User: The target is a response regulator receiver domain-containing protein from Alphaproteobacteria.

Target sequence: MKQQLVSIVEDDRFFRESMERLLRSLGYKVHAFPSASQFLSSPHLGETACLIADVNMPGMTGLALYKQLVDTGRRIPTILVTAFPNDIDRARALADGVVLYLAKPVDHSTLTQCLSEILAP

Starting nanobody, numbered sequentially along the chain: DVQLQESGGGSVQAGGSLTLSCTASGLISRLNPMGWYRQAPGKERELIATIYNERNAQYKDSVQGRFIITRDNTGDNTKSTVTLQMNRLKPEDTAVYYCNTRDIRTGTETWGQGTRVTVSS

Modelled complex:
Amino acid sequence: MKQQLVSIVEDDRFFRESMERLLRSLGYKVHAFPSASQFLSSPHLGETACLIADVNMPGMTGLALYKQLVDTGRRIPTILVTAFPNDIDRARALADGVVLYLAKPVDHSTLTQCLSEILAP
Amino acid sequence: DVQLQESGGGSVQAGGSLTLSCTASGLISRLNPMGWYRQAPGKERELIATIYNERNAQYKDSVQGRFIITRDNTGDNTKSTVTLQMNRLKPEDTAVYYCNTRDIRTGTETWGQGTRVTVSS
């Protein structure tokens, strides 16, 4: 029943693996990528039901990744996470259509509830 | 499908206040933004306030500090409600005010029928 794919884009290995374990324990299918370019090259890109992306990554940032997805017509509900939150970036991300903009460390109960709402039938 | 209904419009002197209310016919996910647009005679409809994730409000510069958007997403509600408290009203705030929500999954927008606000000098 929780067979929908959540994709994680995060360059920090420990955060990436921790999130992967959490989401799998909740019953989601999970693909995790260390970079936006690896996610964008994935043959499973079109199957992604929800994206969790770090804002601050080498190369393409999480917000730039989101904008590229929108510009190419891909409407993927997206949660951005960041170690360096600020109000201007939060406002911009939300106005652009990002579902949530969360500070690290991410509260697991908040994330769990949000995913259940995004992925509800 | 969910329907939106505005109320609270009317006539008021410049400097006065009004509170607009928008009630959905059912529950709207707290992740779906709700907002207020307005359309003055001969002008295009413009976004003036949006609330994201029940707590993240954003405002057009011309109403910042004067208007307050709030949303009631209580856990037992059968309908979602958003309000717009309008203070220190000016003649240029005269318009038809529309409530709106956007589905984060599909991008589909839902609109109310509008409520007229007239501010006399």
């Amino acid at each position: 029943m929780k067979q929908q794919l959540v994709s994680i884009v995060e360059d920090d290995r420990f955060f990436r693996e921790s999130m992967e374990r959490l989401l799998r324990s909740l019953g989601y299918k999970v693909h995790a990528f260390p970079s936006a370019s690896q996610f964008l090259s994935s043959p499973h890109l079109g199957e992604t039901a929800c994206l969790i992306a770090d804002v601050n990554m080498p190369g393409m940032t999480g917000l730039a990744l989101y904008k590229q997805l929108v510009d190419t017509g891909r409407r993927i509900p997206t949660i951005l996470v960041t170690a360096f939150p600020n109000d201007i970036d939060r406002a911009r991300a939300l106005a652009d259509g990002v579902v949530l903009y969360l500070a690290k460390p991410v509260d697991h109960s908040t994330l769990t509830q949000c995913l259940s709402e995004i992925l509800a039938p | 499908d969910v329907q939106l209904q505005e109320s609270g419009g009317g006539s008021v002197q410049a400097g006065g206040s009004l509170t607009l209310s928008c009630t959905a016919s059912g529950l709207i996910s707290r992740l779906n933004p709700m907002g207020w647009y307005r359309q003055a005679p001969g002008k295009e409809r413009e976004l003036i306030a949006t609330i994201y994730n029940e707590r993240n409000a954003q405002y057009k510069d011309s109403v910042q500090g004067r208007f307050i958007i709030t949303r009631d997403n209580t856990g037992d509600n059968t309908k979602s409600t958003v309000t717009l408290q309008m203070n220190r009203l000016k003649p240029e705030d005269t318009a038809v005010y529309y409530c709106n929500t956007r589905d984060i999954r599909t991008g589909t927008e839902t609109w109310g029928q509008g409520t007229r606000v007239t501010v006399s000098s």

All structures and binding effects discussed here are computed predictions, with no laboratory measurement behind them.

In the first trial, what do L31->F and R105->Y do to the binder?

Advisor: They are predicted to destabilize the complex severely, so the starting design remains the parent, the best design so far. There, L31 in CDR1 rests against the target's E117 and I118, and R105 in CDR3 hydrogen bonds to the I118 backbone. The variant has no reliable pose. An aromatic ring may fit poorly at either site, but the two mutations cannot be separated.

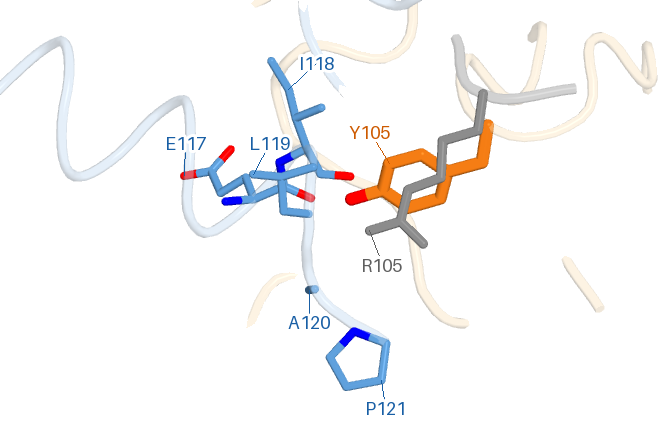
R105->Y laid onto the parent's pose near target E117, I118 and A120, with the old side chain gray, the new one orange and target residues blue. Each close-up shows one of several predicted models, with close polar atoms joined by dashes; a bond that most other predictions lack is treated as absent in the text.

User: What about N53->D in CDR2?

Advisor: Predicted binding is sharply reduced, and the mutation is dropped. Binder N53 has no consistent contact in the parent, yet adding a negative charge here leaves the binding mode uncertain. The contacts do not explain why.

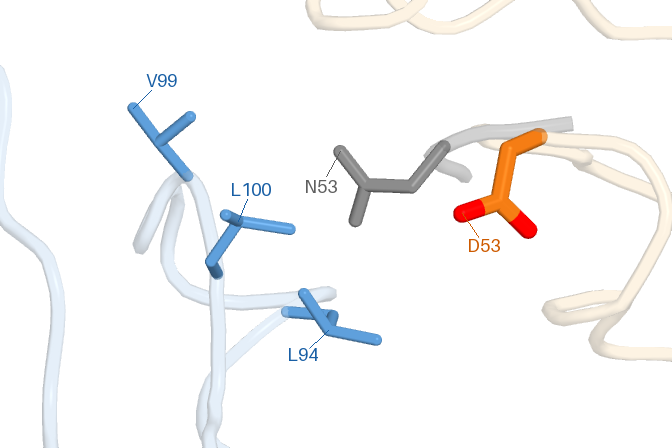
N53->D superimposed on the parent's pose, with target L94, V99 and L100.

User: How do R105->E and G107->R fare together in CDR3?

Advisor: The pair is predicted to be very damaging and is discarded. Binder R105 can no longer donate its hydrogen bond once it is glutamate, while G107, which only grazes target R75, becomes large and positive. Repulsion from R75 is conceivable, but without a dependable pose neither mutation can be singled out.

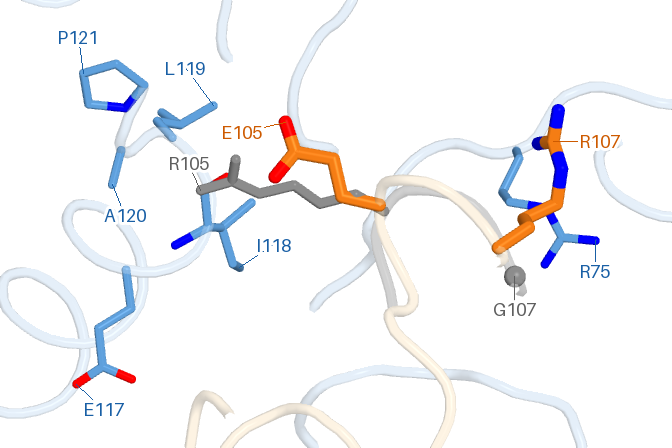
R105->E and G107->R placed on the parent's pose, near target R75, E117 and I118.

User: And Y52->F in CDR2?

Advisor: This is predicted to stabilize the complex, and the variant becomes the parent. Binder Y52 has no lasting contact, whereas F52 packs against the target's V99, C114 and E117. Removing the hydroxyl probably lets the ring settle on this largely nonpolar patch without burying a polar group.

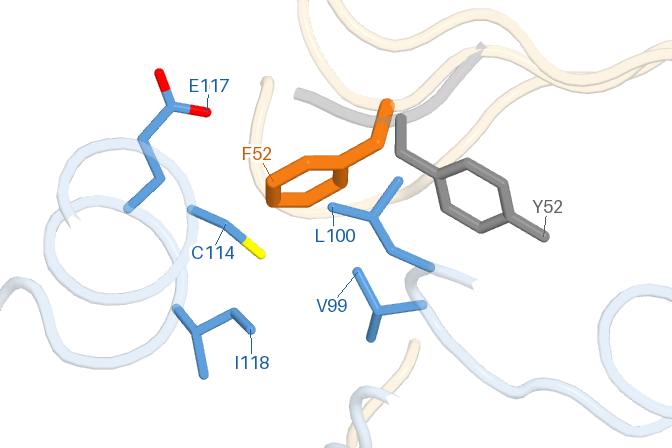
Y52->F with the old binder laid onto the new pose, beside target V99, C114 and E117.

User: What happens with F52->L and N56->I, both in CDR2?

Advisor: Predicted binding is improved, and both carry forward. The smaller L52 keeps only target V99, but I56 extends the asparagine's contact with L100 to the helix residues Q113 and C114. Binder L31, L47 and I104 gain contacts with target P77, A91 and G97, respectively, while binder T50 leaves L94 and binder R102 moves away from the like-charged R75. Greater nonpolar coverage may help, though the mutations share the credit.

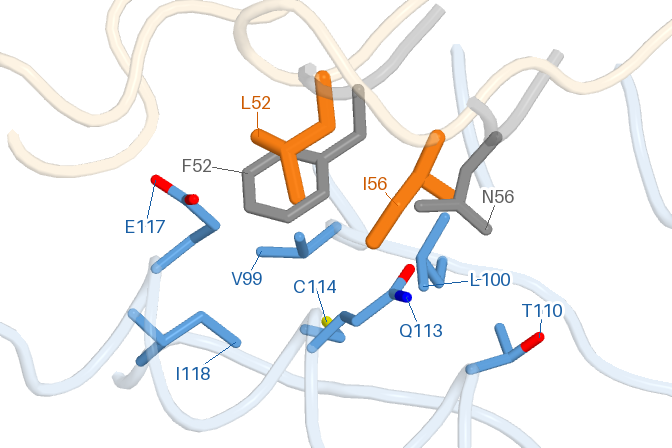
F52->L and N56->I among target V99, L100, Q113 and C114.

User: Next, P33->T in CDR1 with I56->F?

Advisor: Together they are predicted to boost binding, giving a new parent. Binder position 33 has no stable contact either way. F56 trades target L100 for E117 and keeps Q113 and C114, so its broad ring plausibly suits the helix surface. Binder L52 now also reaches L100 and E117, and Y37 meets target A95, although the previous trial's contacts with P77, A91 and G97 disappear. An indirect contribution from T33 remains possible.

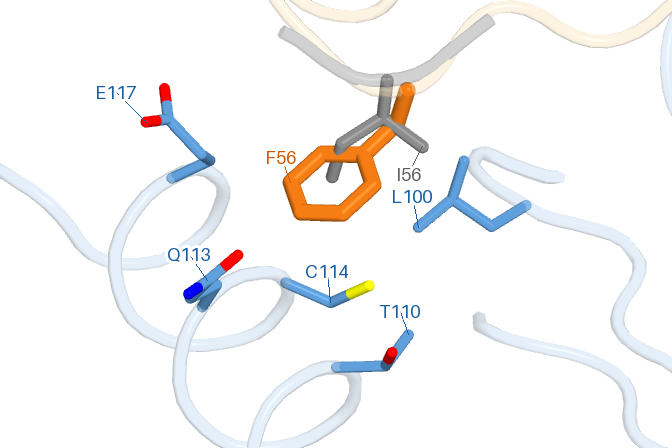
I56->F alongside target L100, Q113, C114 and E117.

User: What do N53->T and R55->D do in CDR2?

Advisor: They are predicted to be tolerated, with no real gain, so the parent stays. Binder N53 by now hydrogen bonds to target E117, and threonine retains only the packing. D55 both packs against and hydrogen bonds to target Q113, as arginine does, which suggests that this neutral amide accepts partners of either charge. Binder F56 picks up L100, while L52 loses L100 and E117.

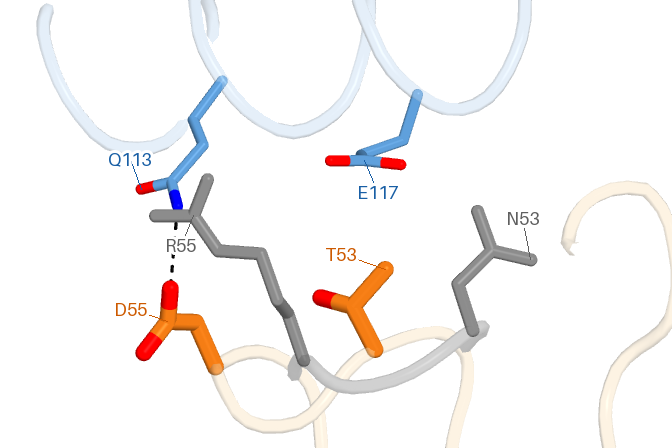
R55->D and N53->T next to target Q113 and E117.

User: How about L52->R with R105->G?

Advisor: These are predicted to diminish binding drastically and are not kept. In the parent, L52 lies against target V99, L100 and E117, and R105 bonds to the I118 backbone. The variant cannot be placed with confidence. Forcing a charge against valine and leucine is a plausible cost, but glycine may also loosen CDR3.

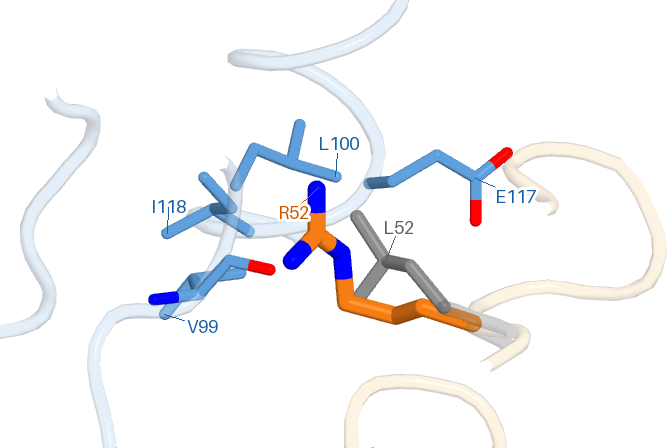
L52->R overlaid on the parent's pose, with target V99, L100, E117 and I118.

User: And N53->K on its own?

Advisor: Predicted binding is essentially unchanged, and the parent is retained. The binder's lysine touches target E117 but loses the hydrogen bond and forms no salt bridge, despite the opposite charges. Binder L52 also slips off L100 and E117, and I104 off I118. The hydrogen bond from position 53 appears dispensable.

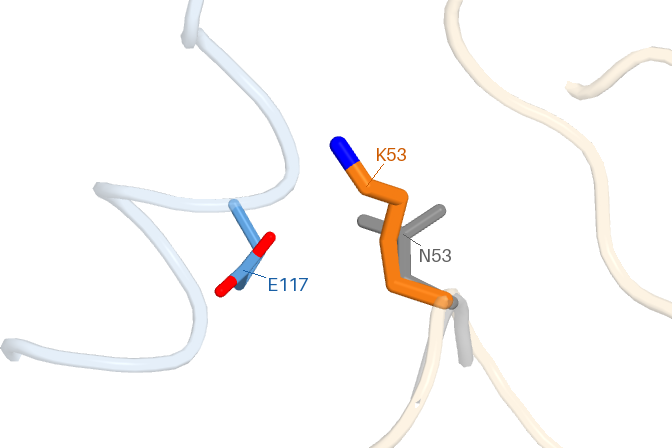
N53->K beside target E117.

User: What is the effect of F56->W with G107->D?

Advisor: The combination is predicted to destabilize the complex, so it is set aside. Binder W56 keeps the phenylalanine's partners and adds target T110, and D107 packs on target R75 where glycine only brushed it. Binder L52 loses E117, and R102 moves away from R75. These contacts offer no clear cause, and they show that touching more of the target need not help.

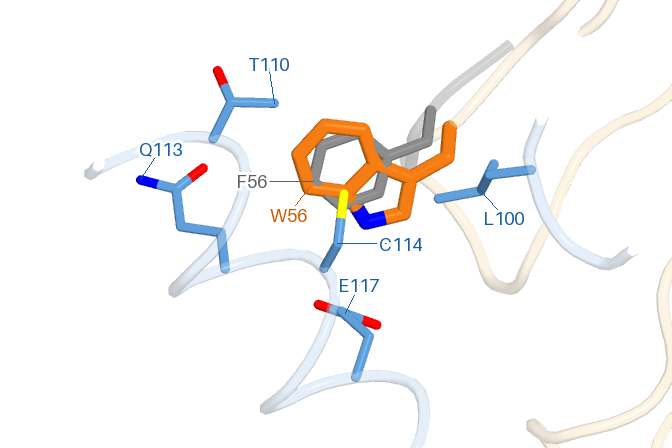
F56->W with target T110, Q113, C114 and E117.

User: What about N53->H and Y59->W in CDR2?

Advisor: They are predicted to be damaging, and the parent stands. Binder H53 touches target E117 without a hydrogen bond, and W59, like tyrosine, only skims target D87 and R90. Binder L52 loses all three partners, V99, L100 and E117. Since the hydrogen bond was lost harmlessly before, dislodging L52 from V99 is a likelier cause, though either mutation could be responsible.

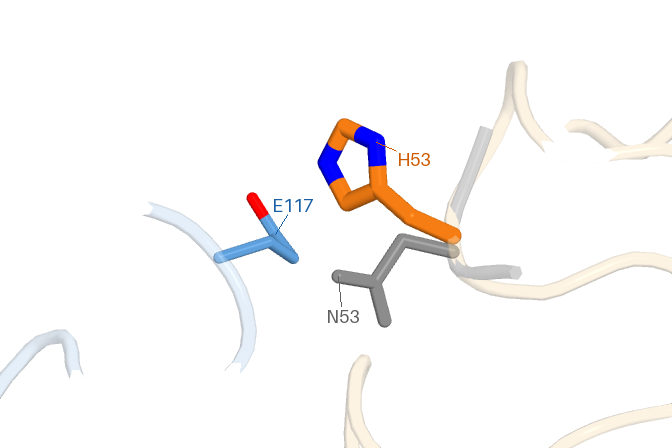
N53->H near target E117.

User: How does F56->K do alongside T106->I in CDR3?

Advisor: Predicted binding is reduced, and neither is adopted. Binder K56 contacts target L100 and C114 but gives up Q113 and E117. I106 preserves the hydrogen bond to target R75, which uses the binder's backbone. Replacing a flat ring with a flexible, charged chain on a partly nonpolar surface seems the likelier problem, although it is not tested alone.

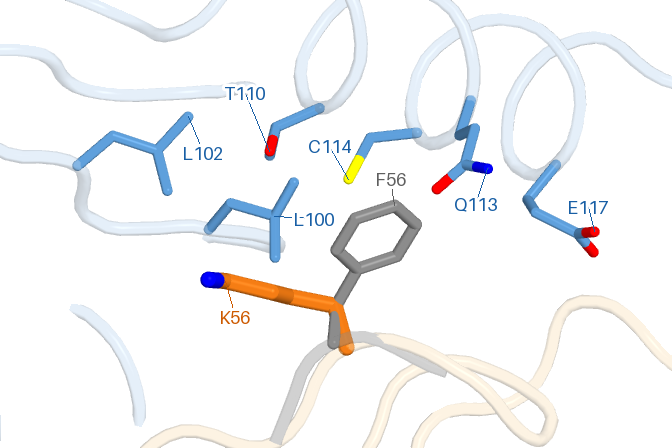
F56->K among target L100, Q113, C114 and E117.

User: And R105->S alone?

Advisor: It is predicted to be tolerated but brings no advantage, so R105 stays. Serine loses the hydrogen bond to the target's I118 backbone and only grazes R75. Binder R30 gains hydrogen bonds to the E117 and I118 backbones, perhaps compensating, and L31 meets P77, while L52 loses E117 and I104 loses I118. Losing this arginine therefore seems insufficient to explain the earlier paired setbacks.

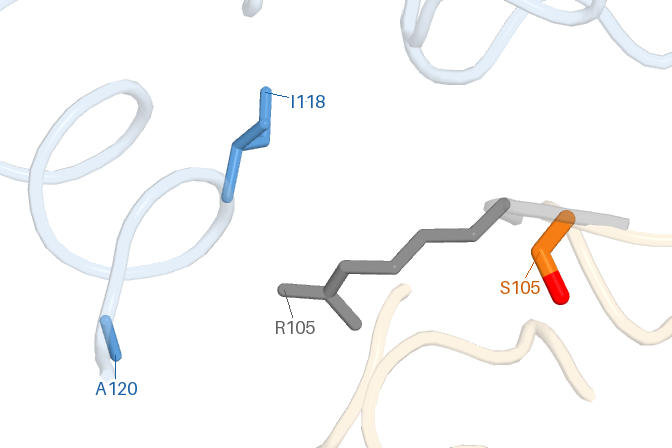
R105->S near target I118 and A120.

User: What does Q58->L do in CDR2?

Advisor: It is predicted to destabilize the complex severely and is rejected. Binder Q58 packs against target L94, L100 and Y101 and hydrogen bonds to the Y101 backbone, whereas the leucine variant has no trustworthy pose. Leucine suits the nonpolar neighbors but has no amide to pair with the strand's backbone, so that bond may be an anchor.

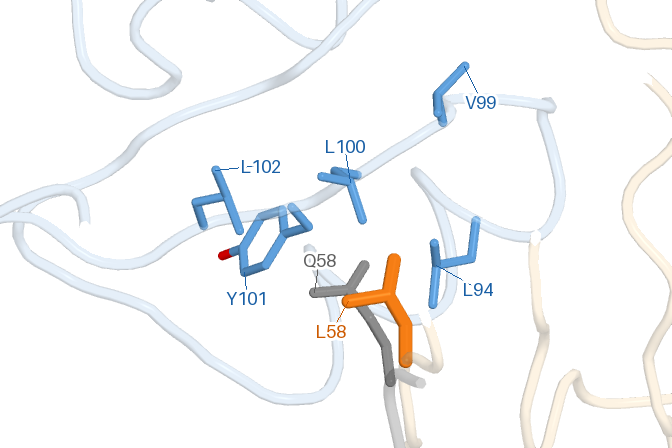
Q58->L laid onto the parent's pose, with target L94, L100 and Y101.

User: What comes of T33->I with N53->G?

Advisor: Predicted binding is about the same, and the parent is kept. Binder I33 reaches target V99, where threonine has no regular contact, while G53 loses the hydrogen bond and nearly all contact with E117. Binder R105 also loses its bond to I118. New nonpolar packing may offset these losses, or all may matter little.

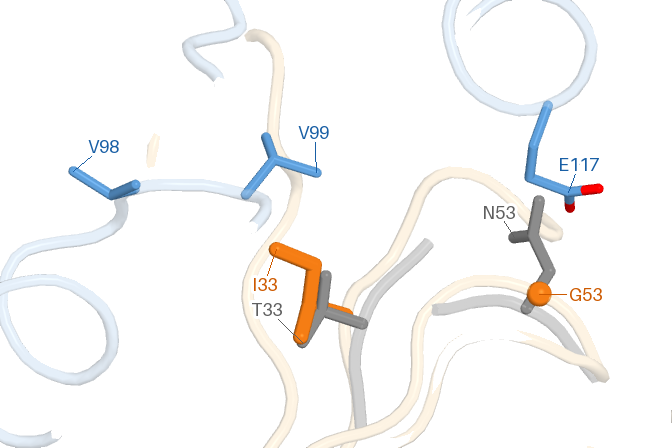
N53->G and T33->I with target V99 and E117.

User: And R55->I with F56->Y?

Advisor: The pair is predicted to be tolerated without improving on the parent, so it is not carried forward. Binder I55 gives up the hydrogen bond to target Q113 but packs against Q113, C114 and E117. Y56 keeps C114 and shifts toward the target's L100, L102 and T110. Binder L52 gains C114, and Q58 loses its packing on Y101. Isoleucine seems to cover the helix surface that the ring vacates.

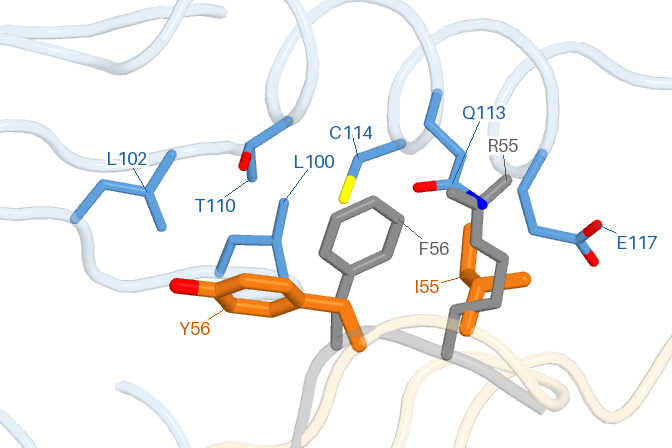
F56->Y and R55->I amid target L100, L102, T110, Q113, C114 and E117.

User: Which design is best overall, and what does this target want from a binder?

Advisor: The best is the design from the sixth trial, carrying P33->T, Y52->L and N56->F relative to the start. Its predicted binding is greatly improved, and its interface is modelled with confidence.

Final sequence: DVQLQESGGGSVQAGGSLTLSCTASGLISRLNTMGWYRQAPGKERELIATILNERFAQYKDSVQGRFIITRDNTGDNTKSTVTLQMNRLKPEDTAVYYCNTRDIRTGTETWGQGTRVTVSS

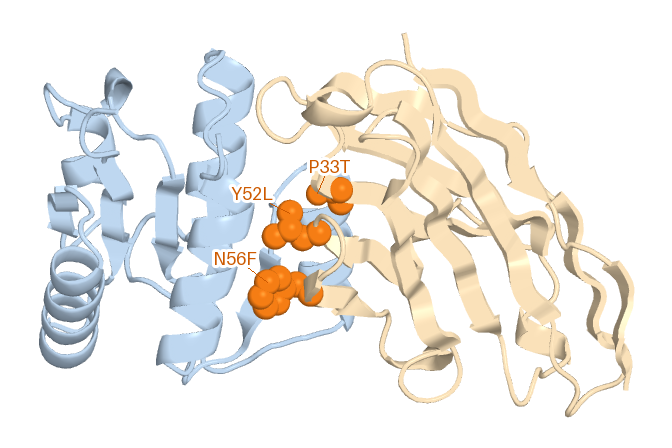
The whole final complex, with the target pale blue, the binder pale orange and side chains that differ from the start as orange spheres.

The predictions favor an interface centered on CDR2. Binder position 52 suits a hydrophobic side chain, leucine or phenylalanine, against target V99. Position 56 suits phenylalanine over target Q113, C114 and E117, with tyrosine tolerated alongside I55. Position 58 favors glutamine, which both packs and bonds to the target's Y101 backbone.

Around this core, binder Y37 and L47 cover target A95 and L94, and binder K60 and D61 form salt bridges with target D87 and R90. In CDR3, I104 packs against target P77, V99 and I118, while R102, R105 and T106 add hydrogen bonds involving backbone atoms. Apart from R105, these supporting residues are not tested by any isolated mutation. Binder positions 33, 53 and 55 accept several side chains, and 105 accepts serine.

The predictions most clearly disfavor leucine at binder position 58 and, at least in the starting design, aspartate at 53. Arginine at 52, lysine or tryptophan at 56, and charges at 107 also merit caution, though each appears only together with another mutation.